# Fitting a nanobody to a Sel1 repeat protein

A surface that mixes hydrocarbon with polar groups poses a chemical problem: a binder gains by covering the hydrocarbon, but must compensate each polar group it deprives of water. The largely helical site on this Sel1 repeat family protein from Plectus sambesii is such a surface.

Target sequence: MYGMGKGVPQSDEEAVKWSRKAAEQGYAEAQFIMGMMYQEGKGVPQSDEEAVKWYKKAAGQGLAEAQANLGVMYQNGQGVPRSDEEAVKWYKKAAGQGLAEAQAYLALINMEKPGDQ

The binder is a nanobody of 119 residues, with binding loops CDR1, CDR2 and CDR3.

Starting sequence: EVQLVESGGGLVQPGGSLRLSCAASGRISSDYYIGWFRQAPGQEREFVALIKLATGKTDYSDSAKGRFTISRDNAKNTVYLQMNSLKPEDTGVYFCAAIDNIYRPDNYWGQGTQVTVSS

Predicted structure:
Amino acid sequence: MYGMGKGVPQSDEEAVKWSRKAAEQGYAEAQFIMGMMYQEGKGVPQSDEEAVKWYKKAAGQGLAEAQANLGVMYQNGQGVPRSDEEAVKWYKKAAGQGLAEAQAYLALINMEKPGDQ
Amino acid sequence: EVQLVESGGGLVQPGGSLRLSCAASGRISSDYYIGWFRQAPGQEREFVALIKLATGKTDYSDSAKGRFTISRDNAKNTVYLQMNSLKPEDTGVYFCAAIDNIYRPDNYWGQGTQVTVSS
């Protein structure tokens, strides 16, 4: 395994296997990884609904990156009904933990409001 | 892929001015936003300013309002941060980032440029 130097399909499937095991044990970072793998369809069939389920678990444990990604899913209506209100709620949690990307996403939503055009 | 290079940092006295540049290369769409962020030693990175490349519309953090101006030159794929009335608390590494209009987590970051405000 070490020294094979590849991101081949077998590697993605193996990464999912290990990440799922850790995610099922409640490790927030592994839950976040599972969300990303479902969102991108890496090692599993692509599914926004599954991505959201995993992001919700990691975000519920306070992982700022998962909170920001969950906000993105709500903002785009990916795997959940579109909701800027829910997106802002999750972005505020991530920004409150100092995640600079979430601060920028809040500014972006404000700039995209119809009355600001 | 997008690459961002910051420049224009340096040592300046309180009350002074600096102009930072963020040069973008690669496949950057006018739908992107460019943001400036900063990080002081021992502190979390914080948002400073944001500009939409397509429209020039801007937003600022409370600490930047009235002192800093973000602007763009789309022909040069460059975004600027004019920083006036600099204070010691503005000291830090300043980063630019390209933020996708579709709100994906795959933002692109520069390497940063050091700004030091001290007498």
């Amino acid at each position: 395994m070490y020294g094979m130097g590849k991101g081949v399909p077998q590697s993605d499937e193996e990464a999912v296997k290990w990440s799922r095991k850790a995610a099922e044990q409640g490790y927030a970072e592994a839950q976040f990884i599972m969300g990303m793998m479902y969102q991108e369809g890496k090692g599993v069939p692509q599914s926004d609904e599954e991505a959201v389920k995993w992001y919700k678990k990691a975000a519920g444990q306070g992982l700022a990156e998962a909170q920001a990604n969950l906000g993105v899913m709500y903002q785009n209506g990916q795997g959940v009904p579109r909701s800027d209100e829910e997106a802002v709620k999750w972005y505020k949690k991530a920004a409150g933990q100092g995640l600079a990307e979430a601060q920028a996403y809040l500014a972006l939503i404000n700039m995209e409001k119809p009355g600001d055009q | 892929e997008v690459q961002l290079v910051e420049s224009g940092g340096g040592l300046v006295q309180p009350g002074g001015s600096l102009r930072l540049s963020c040069a973008a290369s690669g496949r950057i769409s006018s739908d992107y936003y460019i943001g400036w962020f900063r990080q002081a030693p021992g502190q979390e990175r914080e948002f400073v300013a944001l500009i939409k490349l397509a429209t020039g519309k801007t937003d600022y953090s409370d600490s930047a309002k009235g002192r800093f101006t973000i602007s763009r030159d789309n022909a040069k794929n460059t975004v600027y941060l004019q920083m006036n009335s600099l204070k010691p608390e503005d000291t830090g590494v300043y980063f630019c980032a390209a933020i996708d209009n579709i709100y994906r987590p795959d933002n692109y970051w520069g390497q940063g440029t050091q700004v030091t405000v001290s007498s």

Numbering runs sequentially along each chain and follows no antibody convention. Every effect described rests on a prediction of the complex, so both structures and outcomes are computed, not measured.

At the start, binder Y33 and L50 cover target L108 and M111, while framework residues F37, R45 and F47 lie along the same target helix. Binder K52 forms a salt bridge with target E112. Each trial mutates the parent, meaning the best design so far, and mutations carry forward only when they improve on it.

## CDR3 and the flank of CDR2

Trial 1 makes I99A in CDR3, where the isoleucine grazes target A104, Y105 and L108. The mutant is predicted to bind far more loosely. No reliable pose emerges, and such light contacts do not explain so large a loss, though the isoleucine may support the base of the loop.

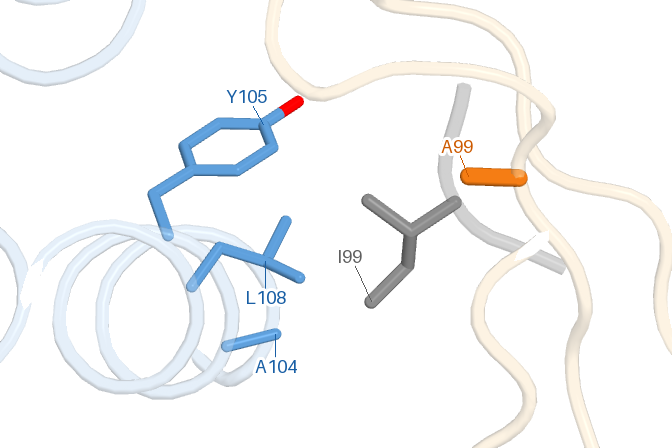
I99A beside target A104, Y105 and L108, with the old side chain gray, the new one orange and target residues blue. Here and below, any dashes link polar atoms that lie close in one sampled model; the text follows the consensus of the predictions, so the two can differ.

Trial 2 makes R104P in CDR3, replacing an arginine that brushes target V72 and Y105. The computed verdict on binding is favorable, and this design becomes the parent. The proline only skims target E40, but binder N101 gains a hydrogen bond to target Q75 and packing against target Y105. Proline restricts the backbone, so it probably helps by shaping the loop.

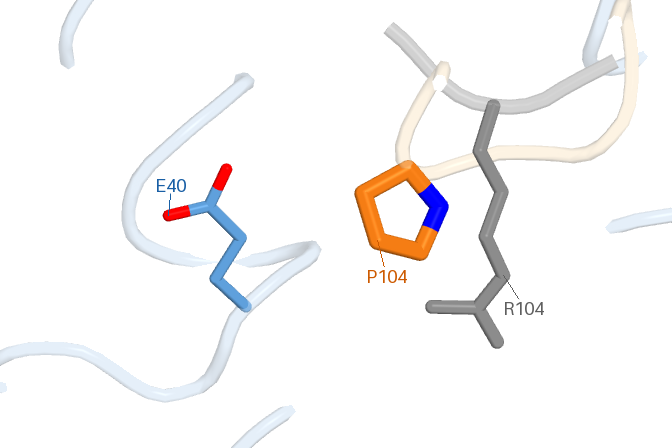
R104P near target E40, with the old binder laid onto the new pose.

Trial 3 combines T58P/P104T. Binder T58 in CDR2 lightly touches target M111, as binder P104 does target E40. The pair leaves a much weaker predicted binder, with no dependable pose. Adding a proline could distort CDR2, and removing one could loosen CDR3, but the two effects cannot be separated.

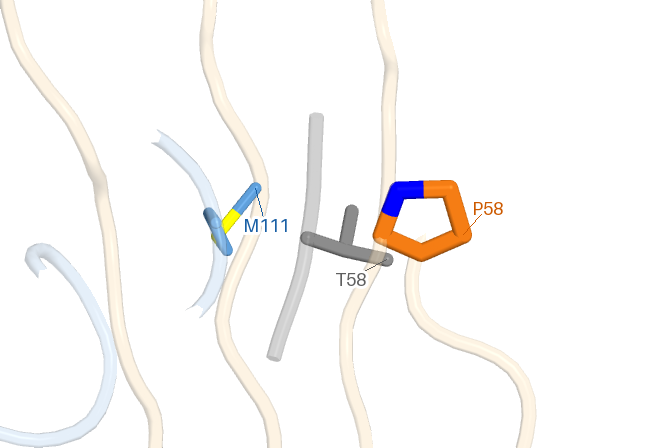
T58P beside target M111.

Trial 4 makes K57Y in CDR2, where the lysine hydrogen-bonds to the backbone of target M111. Modelled affinity comes out lower. The tyrosine rests against target Q117 instead, which seems a poor exchange for that bond.

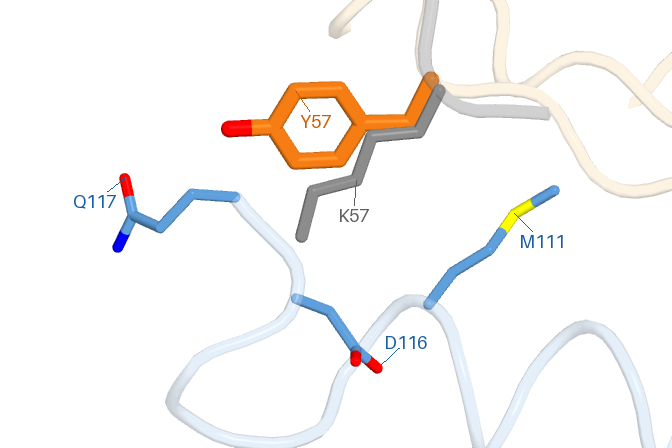
K57Y with target M111, D116 and Q117.

## The middle of CDR3

Trial 5 makes N101S. The asparagine hydrogen-bonds to target Q75, makes a backbone hydrogen bond with target N76, and lies against target Y105 and L108. The predicted stability of the complex is about unchanged, so the parent stays. Serine retains the contacts with target N76 and L108, while binder I102 gains a backbone bond to target N76 and binder P104 meets target V72. These gains plausibly offset the losses.

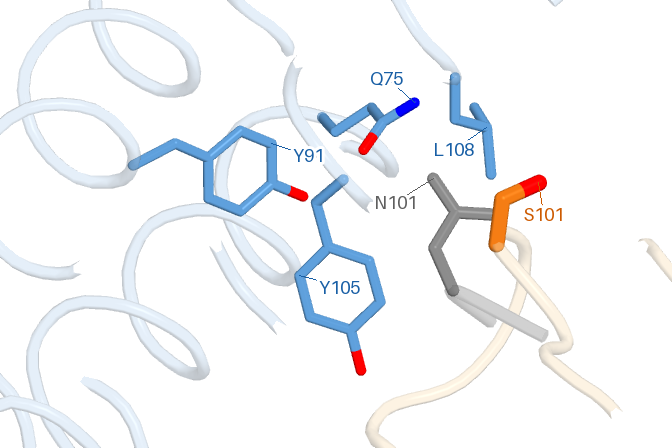
N101S with target Q75, Y91, Y105 and L108.

Trial 6 makes Y103Q, removing a ring that leans on target Q39 and Q78. The mutant is expected to bind much like the parent and is not kept. Glutamine only grazes target Q39, suggesting that the ring's packing contributes little.

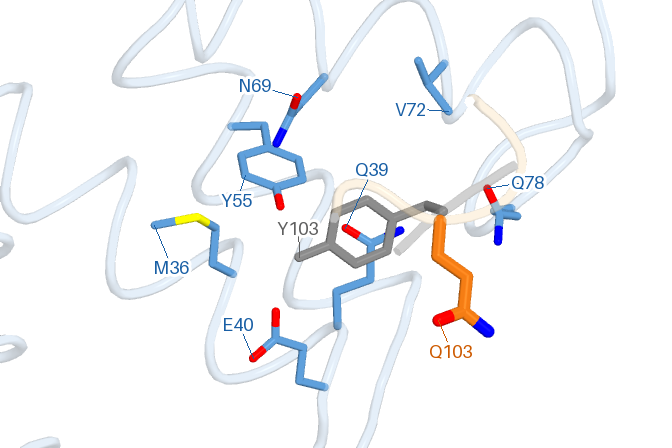
Y103Q among target residues including Q39, E40 and Q78.

## Along the target's C-terminal helix

Trial 7 makes L50Y in CDR2, where the leucine nestles among target A104, A107, L108 and M111. The binding prediction is strongly unfavorable. No trustworthy pose is available, but a rigid ring bearing a hydroxyl is probably too large and too polar for this hydrophobic space.

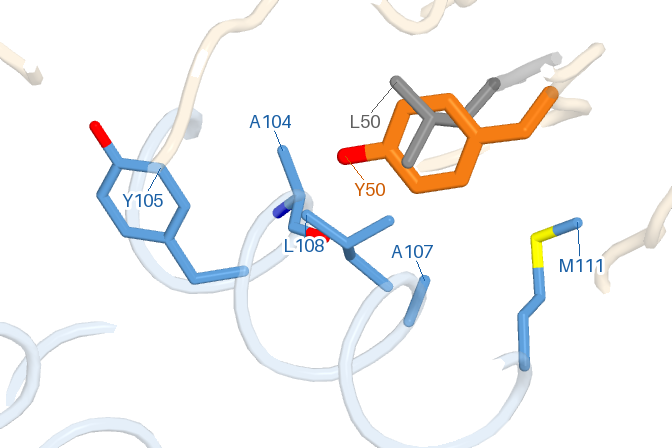
L50Y with target A104, Y105, A107, L108 and M111.

Trial 8 makes K52H/K57I in CDR2. The first lysine lies against target E112 and forms a salt bridge with it, and the second bonds to the backbone of target M111. The result is a far weaker binder in the prediction, without a settled pose. Histidine is mostly uncharged at neutral pH and isoleucine's side chain cannot hydrogen-bond, so either mutation could be responsible.

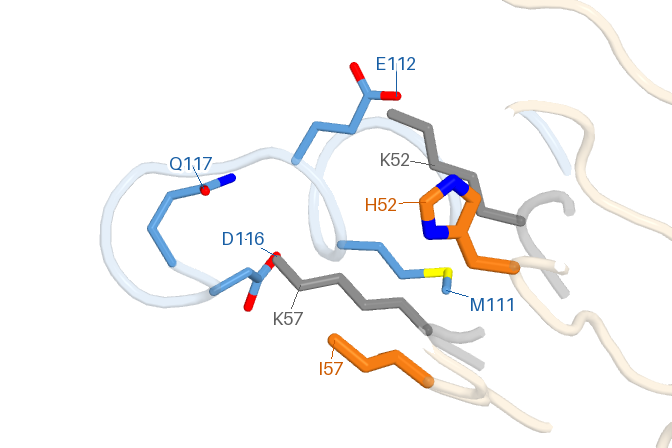
K52H/K57I with target M111, E112, D116 and Q117.

Trial 9 makes T58I/N107T. Binder T58 skims target M111, and binder N107 in CDR3 hydrogen-bonds to target Y105. Computed affinity falls. Isoleucine 58 remains marginal, and threonine 107 merely brushes target A104 and Y105. Binder I99 gains packing, but binder F37 shifts from target A100 to Q103, and binder F47 loses its packing against target Q103 and A104. The lost hydrogen bond may underlie this rearrangement, although neither mutation is tested alone.

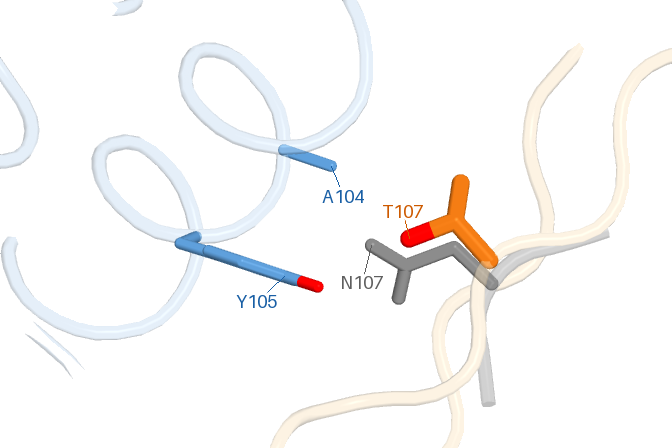
N107T near target A104 and Y105, with the old binder laid onto the new pose.

Trial 10 makes Y33E in CDR1, where the tyrosine covers target L108 and M111 and hydrogen-bonds to target E112. The mutation is predicted to destabilize the complex greatly, and no clear pose remains. Glutamate likely uncovers the hydrophobic pair while bringing a negative charge near target E112.

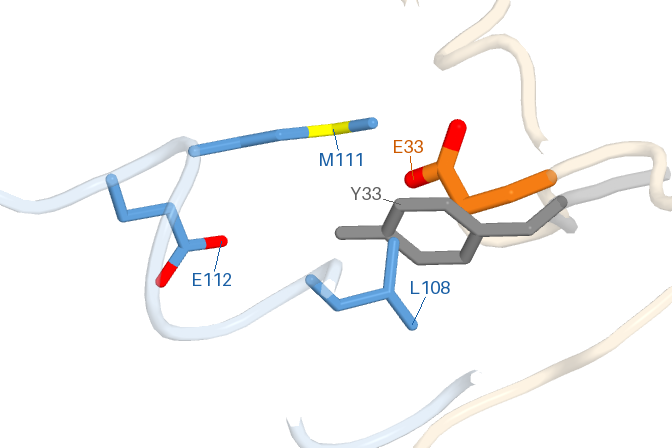
Y33E with target L108, M111 and E112.

## CDR3 and the neighbouring helices

Trial 11 makes P105S/D106R. Binder P105 grazes target N69 and Y105, and binder D106 has no consistent partner on the target. The mutant is predicted to bind far more tightly and becomes the parent. Both new residues engage target E40, serine through a hydrogen bond and arginine through a salt bridge.

The rest of the loop adjusts. Binder D100 and I102 gain backbone hydrogen bonds to target Y105 and Q39, respectively, and binder P104 settles against target N69. Binder N101 gives up its bond to target Q75 and its packing against target Y105. Reversing the charge near a glutamate is an attractive explanation, but replacing the proline may matter too.

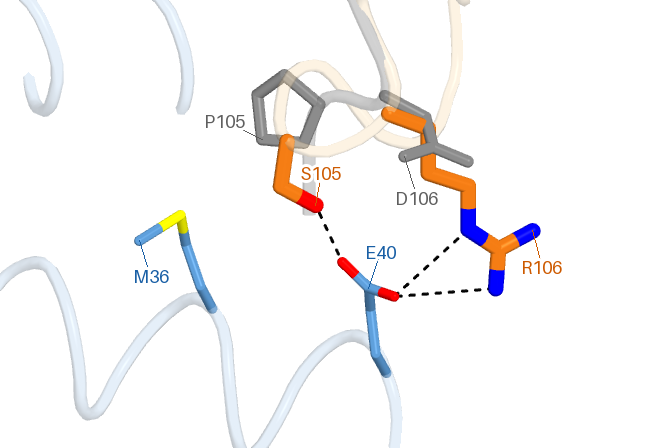
P105S/D106R near target M36 and E40, with the old binder laid onto the new pose.

Trial 12 makes T58N/I102V. Binder T58 lightly touches target M111, and binder I102 has its backbone bond with target Q39. The computed verdict is neutral, and the parent stands. Both contacts persist, presumably because neither depends much on the side chain.

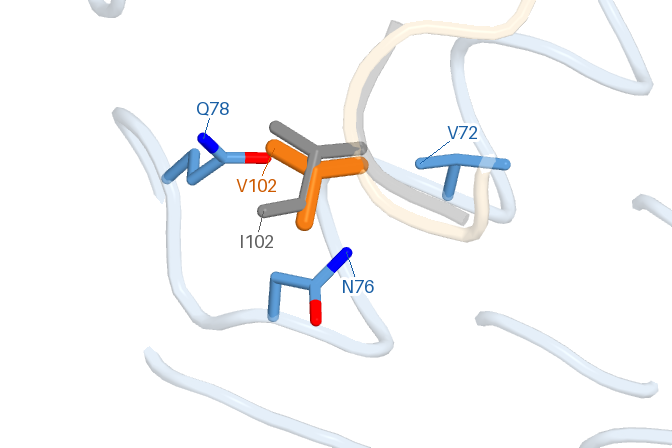
I102V with target V72, N76 and Q78.

Trial 13 makes D100V, at the residue forming a backbone bond with target Y105. Predicted affinity is lower. Valine has no lasting target contact, and the salt bridge from binder R106 to target E40 also disappears. A side chain that branches close to the backbone may bend the loop away from both partners.

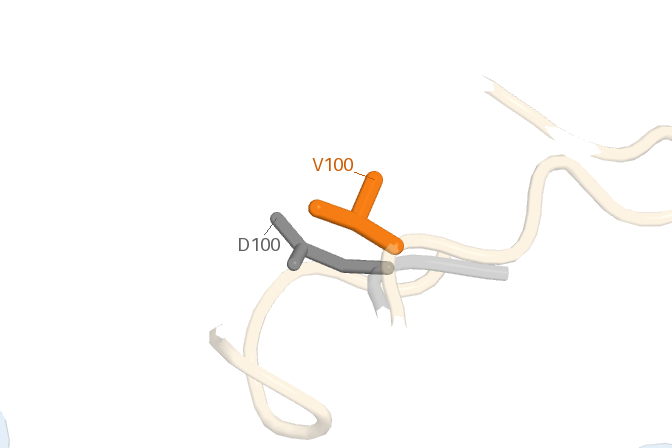
D100V, with no target residue close enough to be drawn.

Trial 14 makes Y103N, where the ring now rests on target Q39. The mutation stabilizes the modelled complex and is carried forward. Asparagine hydrogen-bonds to target E40, binder S105 switches its bond from target E40 to N69, and binder I102 loses its backbone bond to target Q39. The short amide seems to suit this polar network. Glutamine was neutral here, but it is longer and was tried before the loop rearranged.

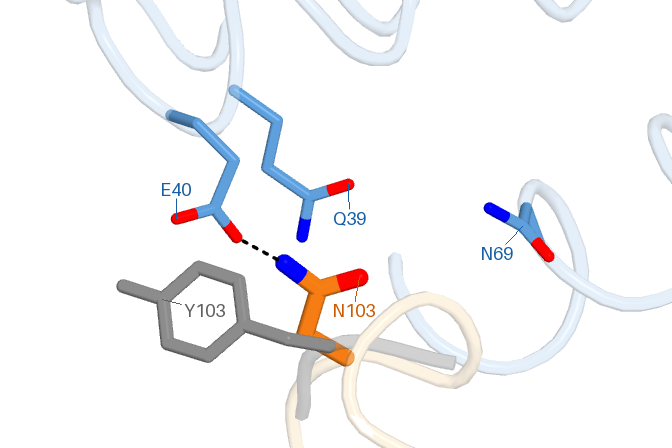
Y103N with target Q39, E40 and N69.

## Around target Y105 and E40

Trial 15 makes P104D, replacing a proline seated against target N69, V72 and Y105. This leaves a much weaker predicted binder. Aspartate still meets target N69 and Y105, even hydrogen-bonding to the latter, but loses target V72. The bonds from binder D100 to target Y105 and binder S105 to target N69 vanish, as does the packing of binder L50 against target A104. One new bond apparently cannot replace the proline's shape and rigidity.

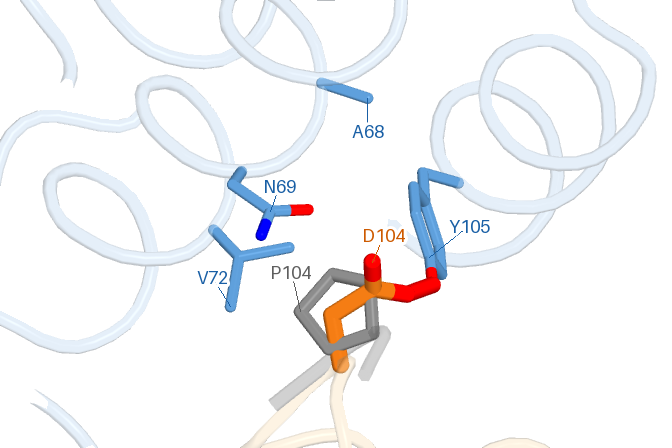
P104D with target A68, N69, V72 and Y105.

Trial 16 makes Y33F/I99Y. Binder Y33 covers target L108 and M111 and bonds to target E112, while binder I99 lies against target Y105. The mutant is expected to bind far more loosely. Phenylalanine keeps the packing but lacks the hydroxyl for the bond, and tyrosine 99 presses on target A104 and Y105. Binder L50 loses target A104, and binder D100 and N101 lose their backbone bonds to the target. The missing hydroxyl, the added bulk or both could be the cause.

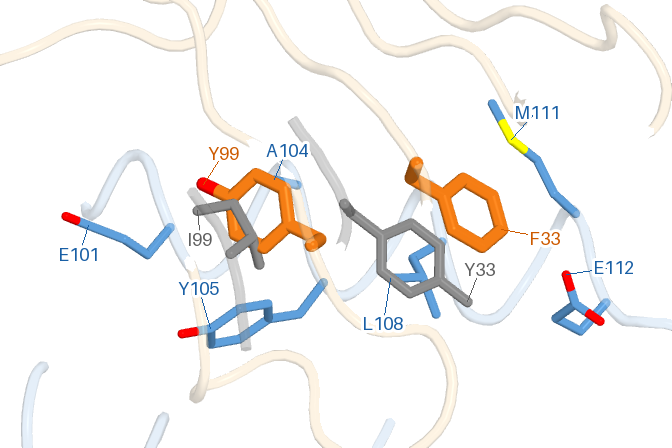
Y33F/I99Y with target E101, A104, Y105, L108, M111 and E112.

Trial 17 makes N103L, exchanging the amide that bonds to target E40 for a hydrocarbon of similar size. The predicted effect on binding is strongly unfavorable. Leucine lies against target Q39 and E40, and binder S105 turns back from target N69 to E40. Binder D100 loses its bond to target Y105, and binder L50 its packing against target A104. Leucine probably covers the carboxylate without satisfying it, upsetting the surrounding network.

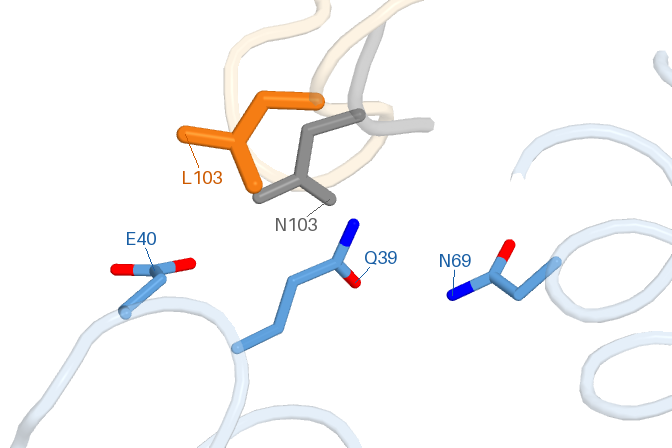
N103L with target Q39, E40 and N69.

Trial 18 makes D100S/I102S. Binder D100 has its backbone bond with target Y105, and binder I102 grazes target Q39, V72, N76 and Q78. Computed affinity is higher, and both mutations are kept. The serines make the same contacts as before, so contacts do not explain the gain, and neither mutation can be credited alone.

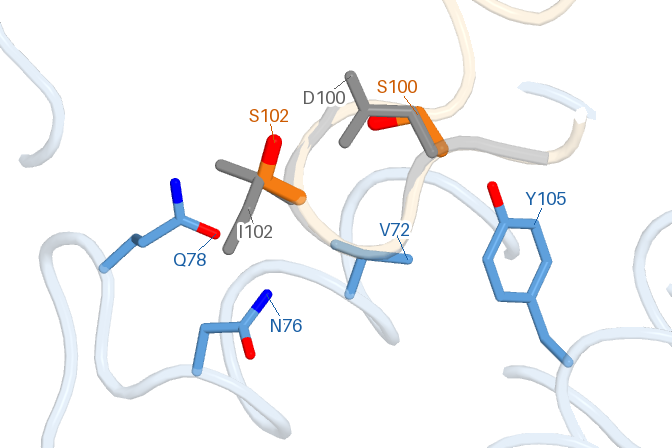
D100S/I102S with target V72, N76, Q78 and Y105.

## The whole interface

The best design is that of trial 18, carrying D100S/I102S/Y103N/R104P/P105S/D106R, all in CDR3. It is predicted to bind far more tightly than the starting design, and its interface is modelled with confidence.

Final sequence: EVQLVESGGGLVQPGGSLRLSCAASGRISSDYYIGWFRQAPGQEREFVALIKLATGKTDYSDSAKGRFTISRDNAKNTVYLQMNSLKPEDTGVYFCAAISNSNPSRNYWGQGTQVTVSS

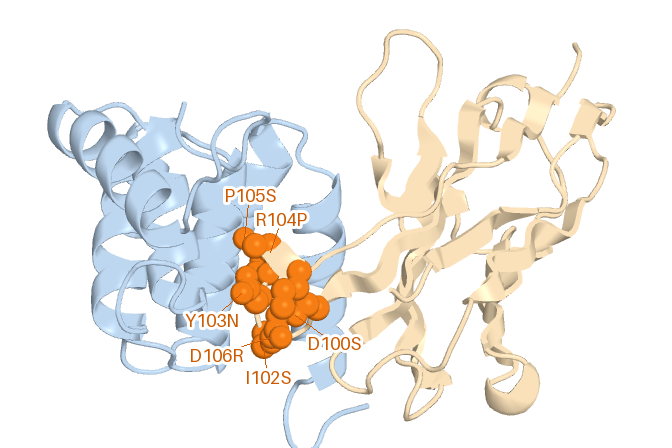
The final complex, with the target pale blue, the binder pale orange and side chains that differ from the start as orange spheres.

Along the target's C-terminal helix, the predictions favor keeping the original fit: binder L50 in the hydrophobic patch, binder Y33 over target L108 and M111, and binder K52 paired with target E112. Framework F37, R45 and F47 also line this helix, though they are untested. Binder I99, K57 and N107 appear worth keeping, while binder position 58 accepts either threonine or asparagine.

In CDR3, the predictions favor a proline at 104 surrounded by polar partners for the target. Binder N103 and R106 engage target E40, and binder S105 bonds to target N69. Small polar residues at binder positions 100 and 101 preserve backbone bonds to target Y105 and N76, and position 102 needs no large hydrophobic side chain.

On the binder, the predictions disfavor a bulky ring at 50, an acid at 33 or 104, truncation at 99, valine at 100 and leucine at 103. Across this site, they favor side chains that fit their own partners while leaving the neighbouring network largely intact.